Nanobody design against a Microvirgula PEGA domain-containing protein

The target, a PEGA domain-containing protein from Microvirgula: MKRLSLVALLALTACALPHTDVRTATLRPTLSVVGAPARAQLFVDGIAAGDASQYDGVRQTLTVEEGPHQLRVAADGQDLYRQQVLLTNGERHVIRLGEAAR

The starting binder, a nanobody numbered sequentially along its chain: QVQLVESGGGLVQAGGSLRLSCAASGSTLRLVGAGWYRQAPGKQREVVATSWSPGSTYYADSVKGRFTISRDNDKNTVDLQMNNLKPEDTADYYCRAVFRVGPYNNYSYWGQGTQVTVSS

A model of the two together, with the target as the first chain:
Amino acid sequence: MKRLSLVALLALTACALPHTDVRTATLRPTLSVVGAPARAQLFVDGIAAGDASQYDGVRQTLTVEEGPHQLRVAADGQDLYRQQVLLTNGERHVIRLGEAAR
Amino acid sequence: QVQLVESGGGLVQAGGSLRLSCAASGSTLRLVGAGWYRQAPGKQREVVATSWSPGSTYYADSVKGRFTISRDNDKNTVDLQMNNLKPEDTADYYCRAVFRVGPYNNYSYWGQGTQVTVSS
């Protein structure tokens, strides 16, 4: 009973929705920053992307290539966030700062 | 080793246009990010324009609507079309590019710089 249901569900998704897997797998990852203070700057691999507070997922996001990236948010000469990440196609990566980091 | 070489700088009158080009050796490397920076005499180096993917670009407020960054990943080139140039655009312009090296690493490189002088 349960095995047949799982197989039937997989078969239906393979037949009915080919664009879901292909489009998700080929969409470049996006970056956004929530909770960035004013004048904070976003850097990806050391290249400035501008005001981090503008990349809040509502006004805009930054689209980058898949794979490893060093992400940094800095203000007043001080790093607020620094992480090496592996971004995958279809990913919506969110950097959360301050209270939003909760 | 990747070397970045800028070209296209020079002397131009205000209101004119220049196209800067940054070419890289190392055709087996994948370009994953790039930008143009500038430094005027007595000022700090500042970002002018960056590109991360098609449609994902950043421009400094002082150049929006006048400058356009473009890149060609097949040729590993990064260009900056500069229109309606103003004397305050006078600076040394530097290309910066990030390449994927193997499956795990990105490395960034700076070009040597090219001088742009805009006369009034």

All structures and binding outcomes here come from computation, not from experiment.

Round 1. With the starting binder as the baseline, would valine in place of Tyr58, in CDR2, help or hurt the predicted interaction? Prediction: it hurts badly. The tyrosine lies against the target's Ala49 and Gly50, while the variant has no reliable bound arrangement. Such small residues leave room for a flat ring to approach the backbone, and short, branched valine probably cannot cover the same surface.

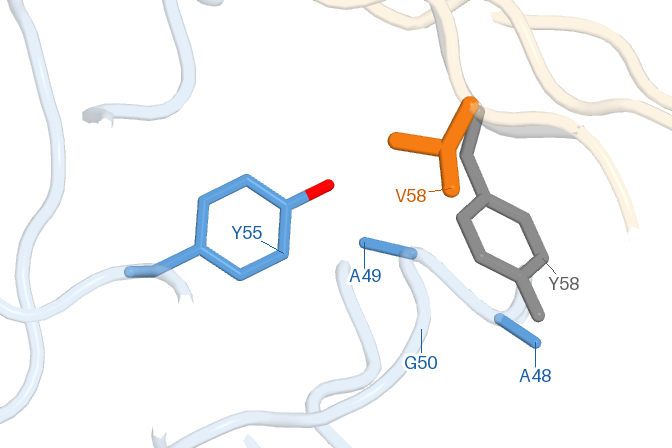
Valine in place of Tyr58, overlaid on the baseline pose near target Ala49 and Gly50, with the old side chain gray, the new one orange and target residues blue. In every panel, a dashed line is a polar contact in that particular model; only those that persist from model to model count as bonds in the text.

Round 2. With methionine in place of Thr50, in CDR2, is the binder predicted to be stronger or weaker than the baseline? Prediction: weaker. Threonine rests against the target's Ile47 and hydrogen-bonds to the backbone of Ala48. The variant docks differently, its methionine only grazing the target's Glu66. The longer side chain has no hydroxyl and may not fit the original site.

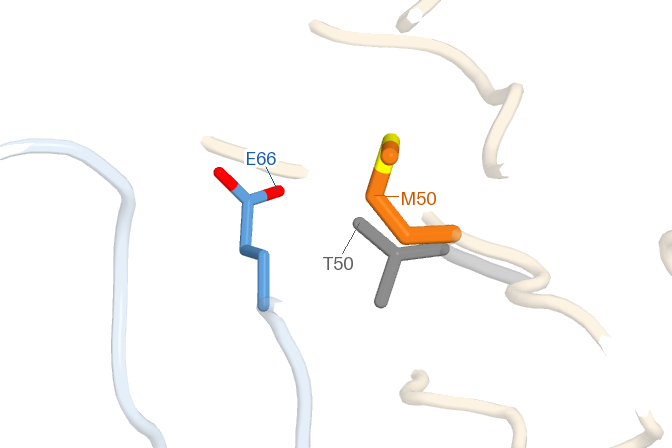
Methionine in place of Thr50 near target Glu66, with the old binder overlaid on the new pose.

Round 3. Where do isoleucine in place of Tyr104 and tyrosine in place of Asn106, both in CDR3, belong together: stronger, weaker or unchanged predicted binding? Prediction: much weaker. No dependable complex emerges. Tyr104 only brushes the target's Pro68, whereas Asn106 hydrogen-bonds to Asp45, His69 and the Pro68 backbone. Position 106 has more to lose, but this pair cannot separate the effects.

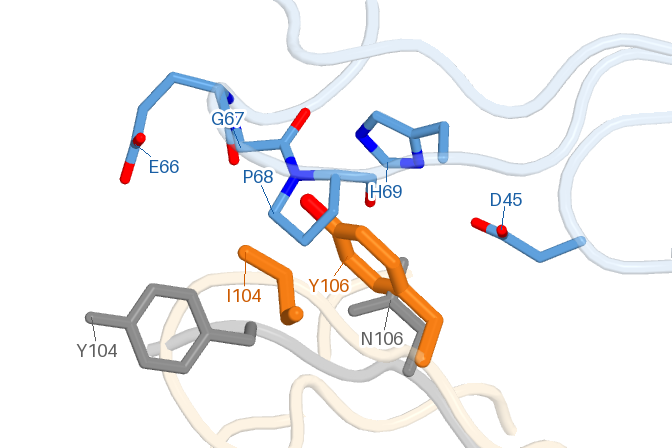
Isoleucine in place of Tyr104 and tyrosine in place of Asn106, overlaid on the baseline pose near target Asp45, Pro68 and His69.

Round 4. Is tyrosine in place of Asn106, on its own, worth pursuing for predicted binding? Prediction: no, it binds far worse. This replacement alone leaves the docking uncertain. Asparagine's compact amide can both donate and accept hydrogen bonds, and a bulky ring probably cannot reproduce its links to the target's Asp45, Pro68 and His69.

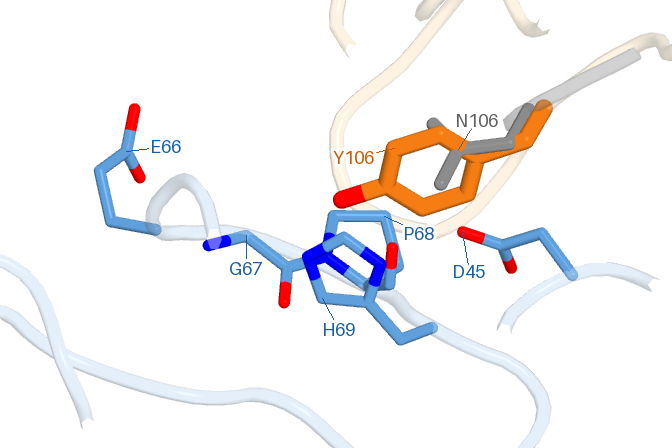
Tyrosine in place of Asn106, overlaid on the baseline pose near target Asp45, Pro68 and His69.

Round 5. Would glutamate in place of Tyr107, in CDR3, be a gain or a loss for predicted binding? Prediction: a gain. Neither side chain touches the target consistently, so contacts do not explain the result, though an effect on loop shape or charge is possible. Glu107 joins the baseline.

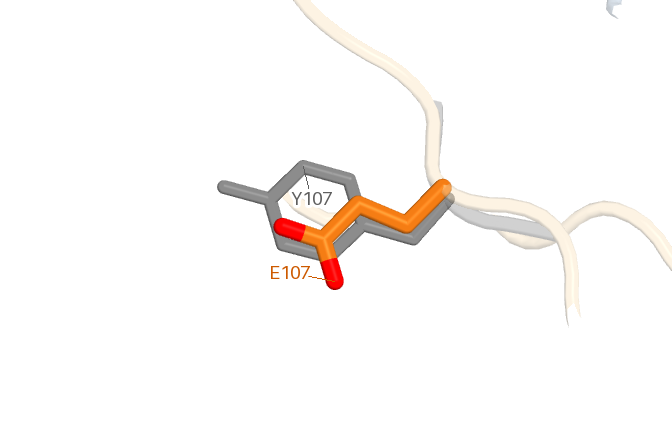
Glutamate in place of Tyr107, with no target residue close enough to draw.

Round 6. Would alanine in place of Arg100, in CDR3, help or hurt the modelled interaction? Prediction: it hurts greatly. Arginine hydrogen-bonds to the backbone of the target's Glu66 and leans on Gly67 and Pro68. Alanine keeps no stable contact, presumably lacking both the reach and the hydrogen-bond donors. New packing of the binder's Asn106 against Pro68 does not compensate.

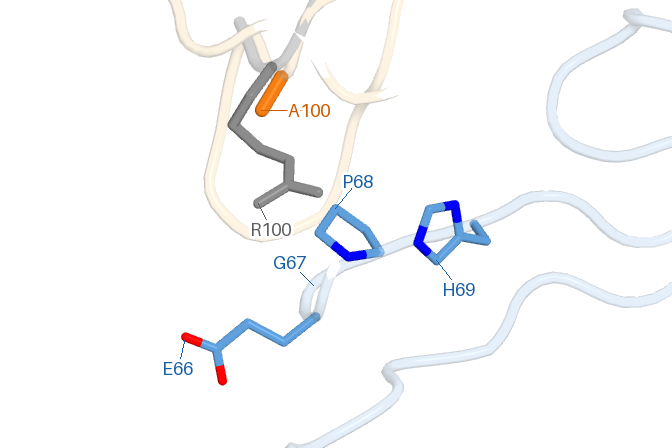
Alanine in place of Arg100 near target Glu66, Gly67 and Pro68.

Round 7. Do histidine in place of Tyr58 and proline in place of Ser108, in CDR3, make a stronger or a weaker predicted binder? Prediction: a weaker one. Histidine still covers the target's Ala49 and Gly50 and adds a hydrogen bond to the Ala49 backbone. Proline, like serine, only skims the target's Asp45. The contacts do not explain the decline, which could stem from the smaller ring, a constrained CDR3 backbone, or both.

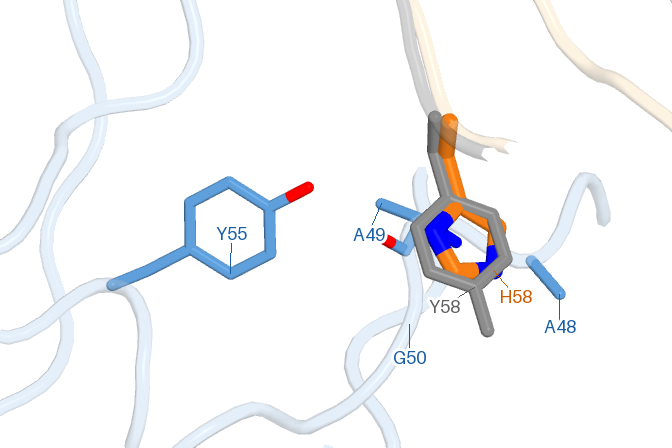
Histidine in place of Tyr58 near target Ala49 and Gly50.

Round 8. Which bin fits serine in place of Pro54, in CDR2: stronger, weaker or unchanged predicted binding? Prediction: much weaker. Proline sits against the target's Arg28, and with serine no convincing complex forms. Proline's rigid ring may both supply that packing surface and hold the loop in shape.

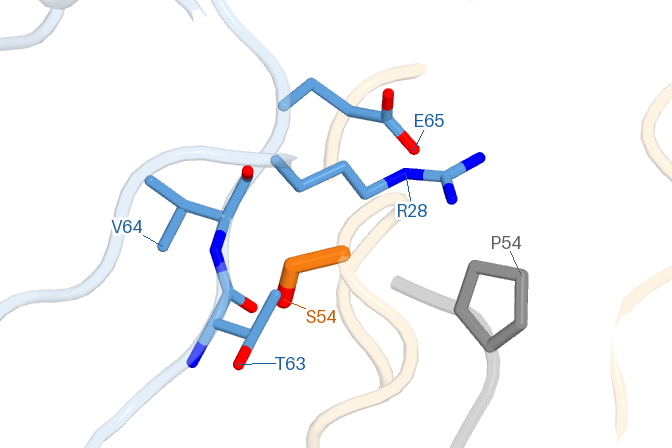
Serine in place of Pro54, overlaid on the baseline pose near target Arg28 and Thr63.

Round 9. Are tyrosines in place of Arg30, in CDR1, and Val98, in CDR3, worth pursuing for predicted binding? Prediction: no, the variant binds far worse. Its placement is unresolved. In the baseline, Arg30 forms salt bridges with the target's Glu65 and Glu66, and Val98 nestles against Asp45 and Ile47. Lost charge pairing, crowding at position 98, or both could be responsible.

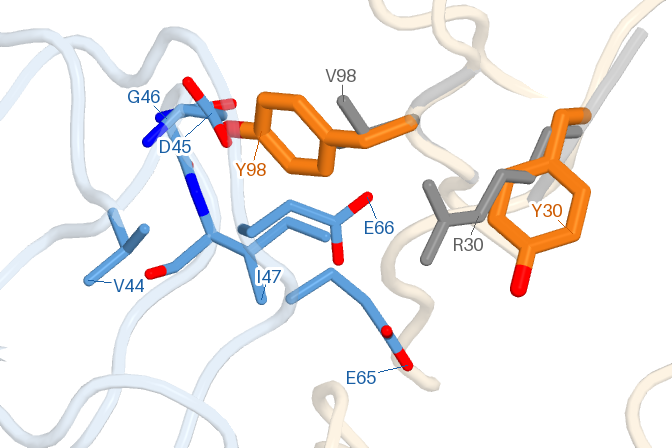
Tyrosines in place of Arg30 and Val98, overlaid on the baseline pose near target Asp45, Ile47, Glu65 and Glu66.

Round 10. Would lysine in place of Tyr58, with aspartate in place of Asn105 in CDR3, be a predicted gain or loss for binding? Prediction: a large loss. The variant finds no reliable position. Flexible, charged lysine seems a poor substitute for a ring over the target's Ala49 and Gly50. Asn105 scarcely meets the target's Pro68, but its replacement may also contribute.

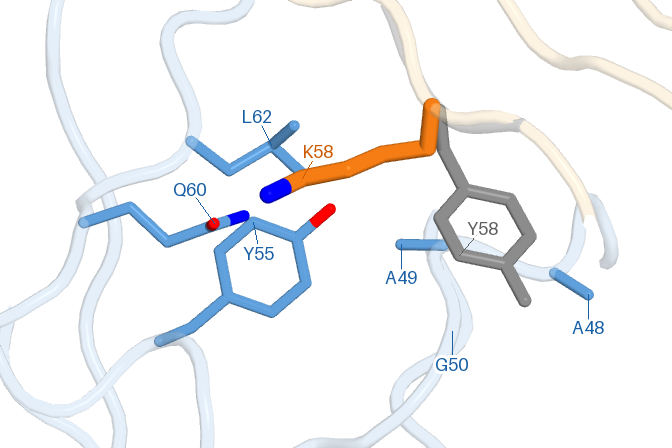
Lysine in place of Tyr58, overlaid on the baseline pose near target Ala49 and Gly50.

Round 11. Would phenylalanine in place of Trp52, in CDR2, with tryptophan in place of Asn105, help or hurt the predicted interaction? Prediction: they help greatly. Phenylalanine keeps tryptophan's contacts with the target's Val44, Ile47, Ala49, Leu62 and Val64, giving up only Ala48. Trp105, like the asparagine, just brushes the target's Pro68. The binder's Ser53 shifts its packing from Thr63 toward Glu65, and its Asn106 stops packing against Asp45 while keeping that hydrogen bond. The smaller ring may settle better into the hydrophobic patch, but neither replacement is tested alone. Both join Glu107 in the baseline.

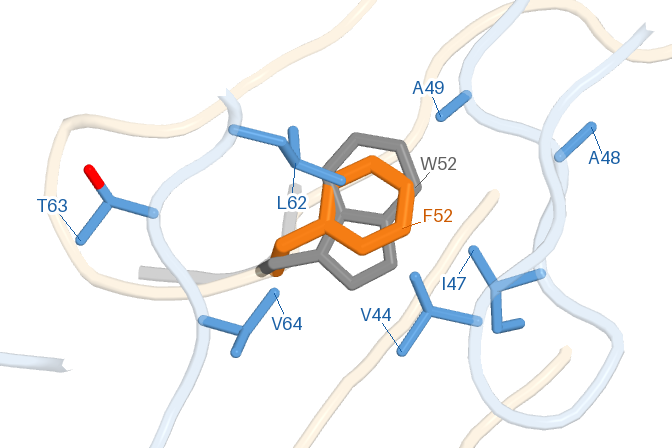
Phenylalanine in place of Trp52 near target Val44, Ile47, Ala49, Leu62 and Val64.

Round 12. On this baseline, does tyrosine in place of Asn106 give a stronger or a weaker predicted binder? Prediction: a far weaker one. Asparagine here hydrogen-bonds to the target's Asp45 and the Pro68 backbone, and tyrosine again leaves no trustworthy complex. The preference for a compact polar residue appears to survive the changes nearby.

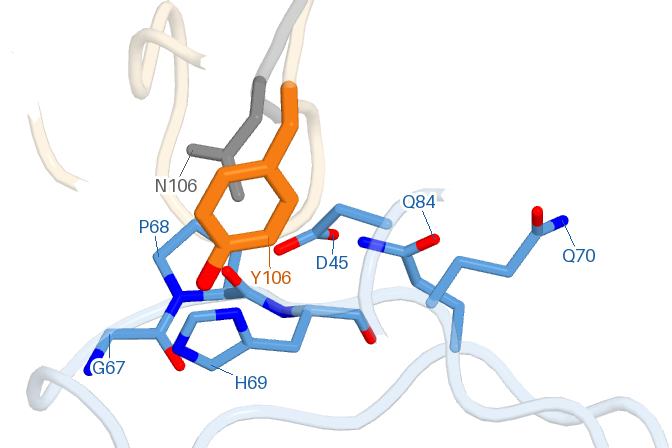
Tyrosine in place of Asn106, overlaid on the baseline pose near target Asp45 and Pro68.

Round 13. Where do glutamine in place of Ser53 and tryptophan in place of Pro54, both in CDR2, fall: stronger, weaker or unchanged predicted binding? Prediction: much weaker. The docking becomes uncertain. Ser53 hydrogen-bonds to the backbone of the target's Thr63 and fits against Val64 and Glu65, while Pro54 meets Arg28. Larger residues may crowd this close approach, although losing proline could suffice, as round 8 suggests.

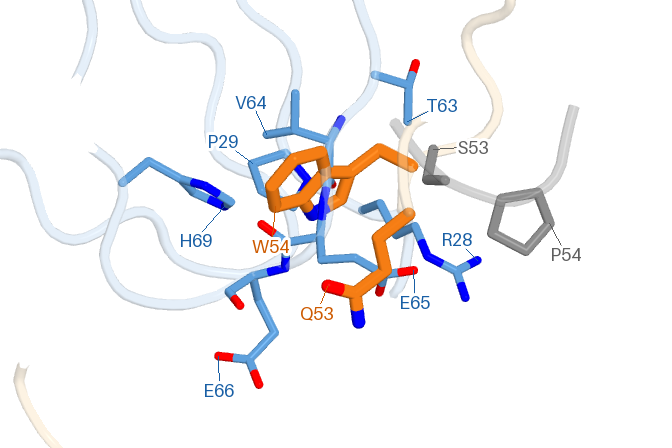
Glutamine in place of Ser53 and tryptophan in place of Pro54, overlaid on the baseline pose near target Arg28, Thr63, Val64 and Glu65.

Round 14. Is phenylalanine in place of Ser56, in CDR2, with tyrosine in place of Trp105, worth pursuing for predicted binding? Prediction: no, it binds far worse. No credible arrangement results. Ser56 touches the target's Thr63 and hydrogen-bonds to its backbone, and phenylalanine trades the hydroxyl for bulk. That seems the likelier cause, since Trp105 hardly reaches the target's Pro68, but the two are not separated.

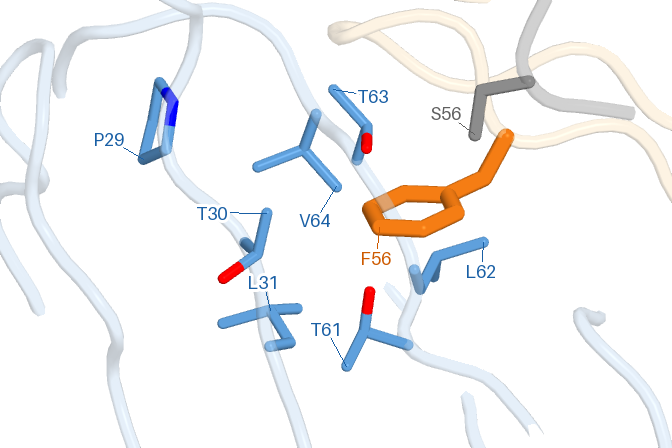
Phenylalanine in place of Ser56, overlaid on the baseline pose near target Leu62 and Thr63.

Round 15. Would aspartate in place of Tyr58, with glycine in place of Asn106, be a gain or a loss for modelled binding? Prediction: a heavy loss. The variant cannot be placed with confidence. It removes both the ring over the target's Ala49 and Gly50 and the amide that links Asp45 and Pro68, and either loss might be enough.

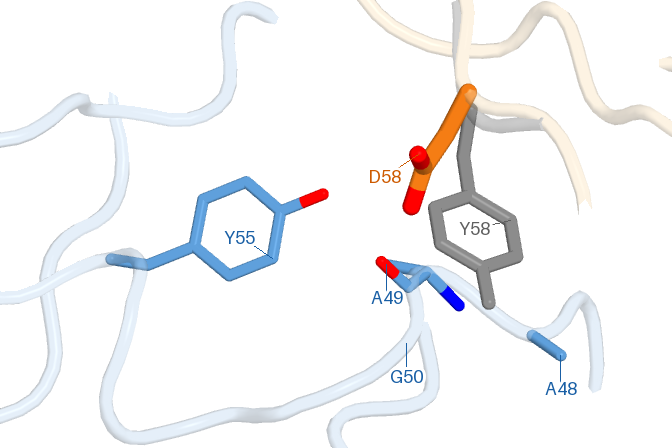
Aspartate in place of Tyr58, overlaid on the baseline pose near target Ala49 and Gly50.

Round 16. Would tyrosine in place of Arg30, with glutamate in place of Pro54, help or hurt the predicted interaction? Prediction: they hurt severely. Glutamate could in principle pair with the target's Arg28, but no dependable complex appears. Proline's packing and rigidity go together with the salt bridges to the target's Glu65 and Glu66, so the cause remains ambiguous.

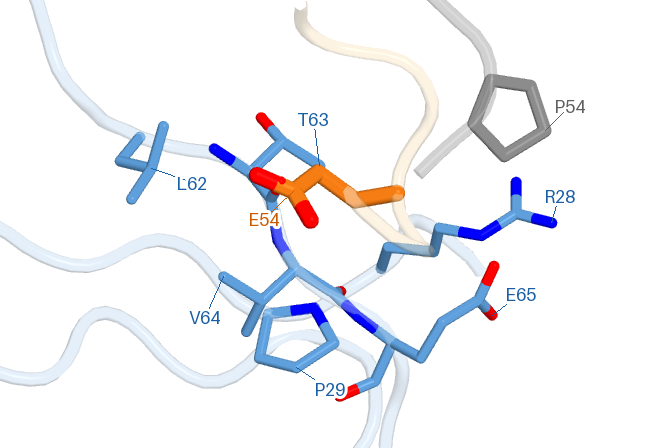
Glutamate in place of Pro54, overlaid on the baseline pose near target Arg28 and Thr63.

Round 17. Does methionine in place of Phe52 make a stronger or a weaker predicted binder than the baseline? Prediction: a far weaker one. Methionine retains the target's Val44 and Ile47 but loses Ala49, Leu62 and Val64, and the binder's Ser53 no longer rests on Glu65. Hydrophobicity alone seems insufficient, since tryptophan and phenylalanine both span this patch and the slender chain does not.

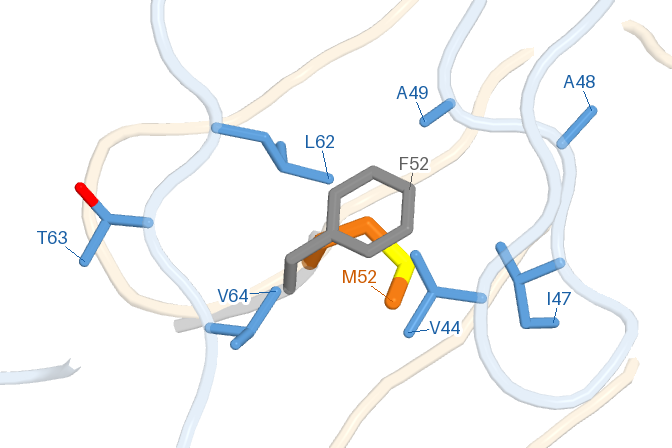
Methionine in place of Phe52 near target Val44, Ile47, Ala49, Leu62 and Val64.

The best design overall comes from round 11 and carries Phe52, Trp105 and Glu107. Its interface is confidently modelled, and it is predicted to bind far better than the starting nanobody.

Its sequence: QVQLVESGGGLVQAGGSLRLSCAASGSTLRLVGAGWYRQAPGKQREVVATSFSPGSTYYADSVKGRFTISRDNDKNTVDLQMNNLKPEDTADYYCRAVFRVGPYWNESYWGQGTQVTVSS

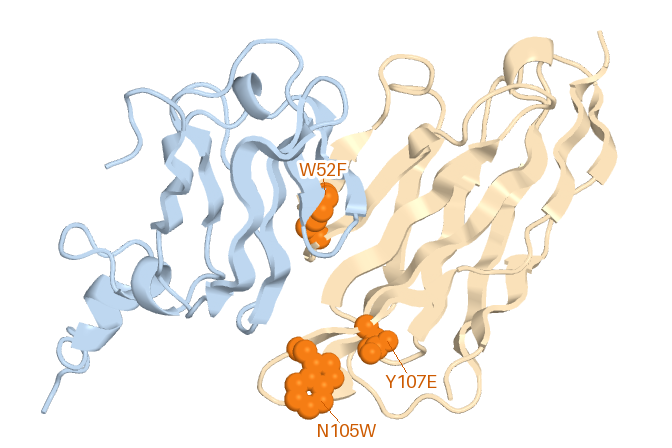
The final complex, with the target pale blue, the binder pale orange and side chains that differ from the start as orange spheres.

For this target, the predictions favor aromatic rings at two CDR2 positions: phenylalanine at 52, across the hydrophobic patch of Val44, Ile47, Leu62 and Val64, and tyrosine at 58, over Ala49 and Gly50. Around them they favor Pro54 against the target's Arg28 and small hydroxyl residues that hydrogen-bond to its backbone, Thr50 at Ala48 and Ser53 and Ser56 at Thr63. The serines are changed only in pairs, so their case is less certain.

In CDR3 they favor long, hydrogen-bonding Arg100 at the target's Glu66 backbone and compact, polar Asn106 between Asp45 and Pro68. Trp105 and Glu107 are worth keeping, though direct contacts explain neither. The binder's Arg30 and Arg71 pair with the acidic Glu65, and Arg30 also with Glu66, while its Tyr37, Arg96 and Val98 line the target's stretch from Asp45 to Ala48; none of these is tested alone. The predictions argue against non-aromatic residues at 52 or 58, added bulk at 50 or 106, shortening Arg100 and giving up Pro54.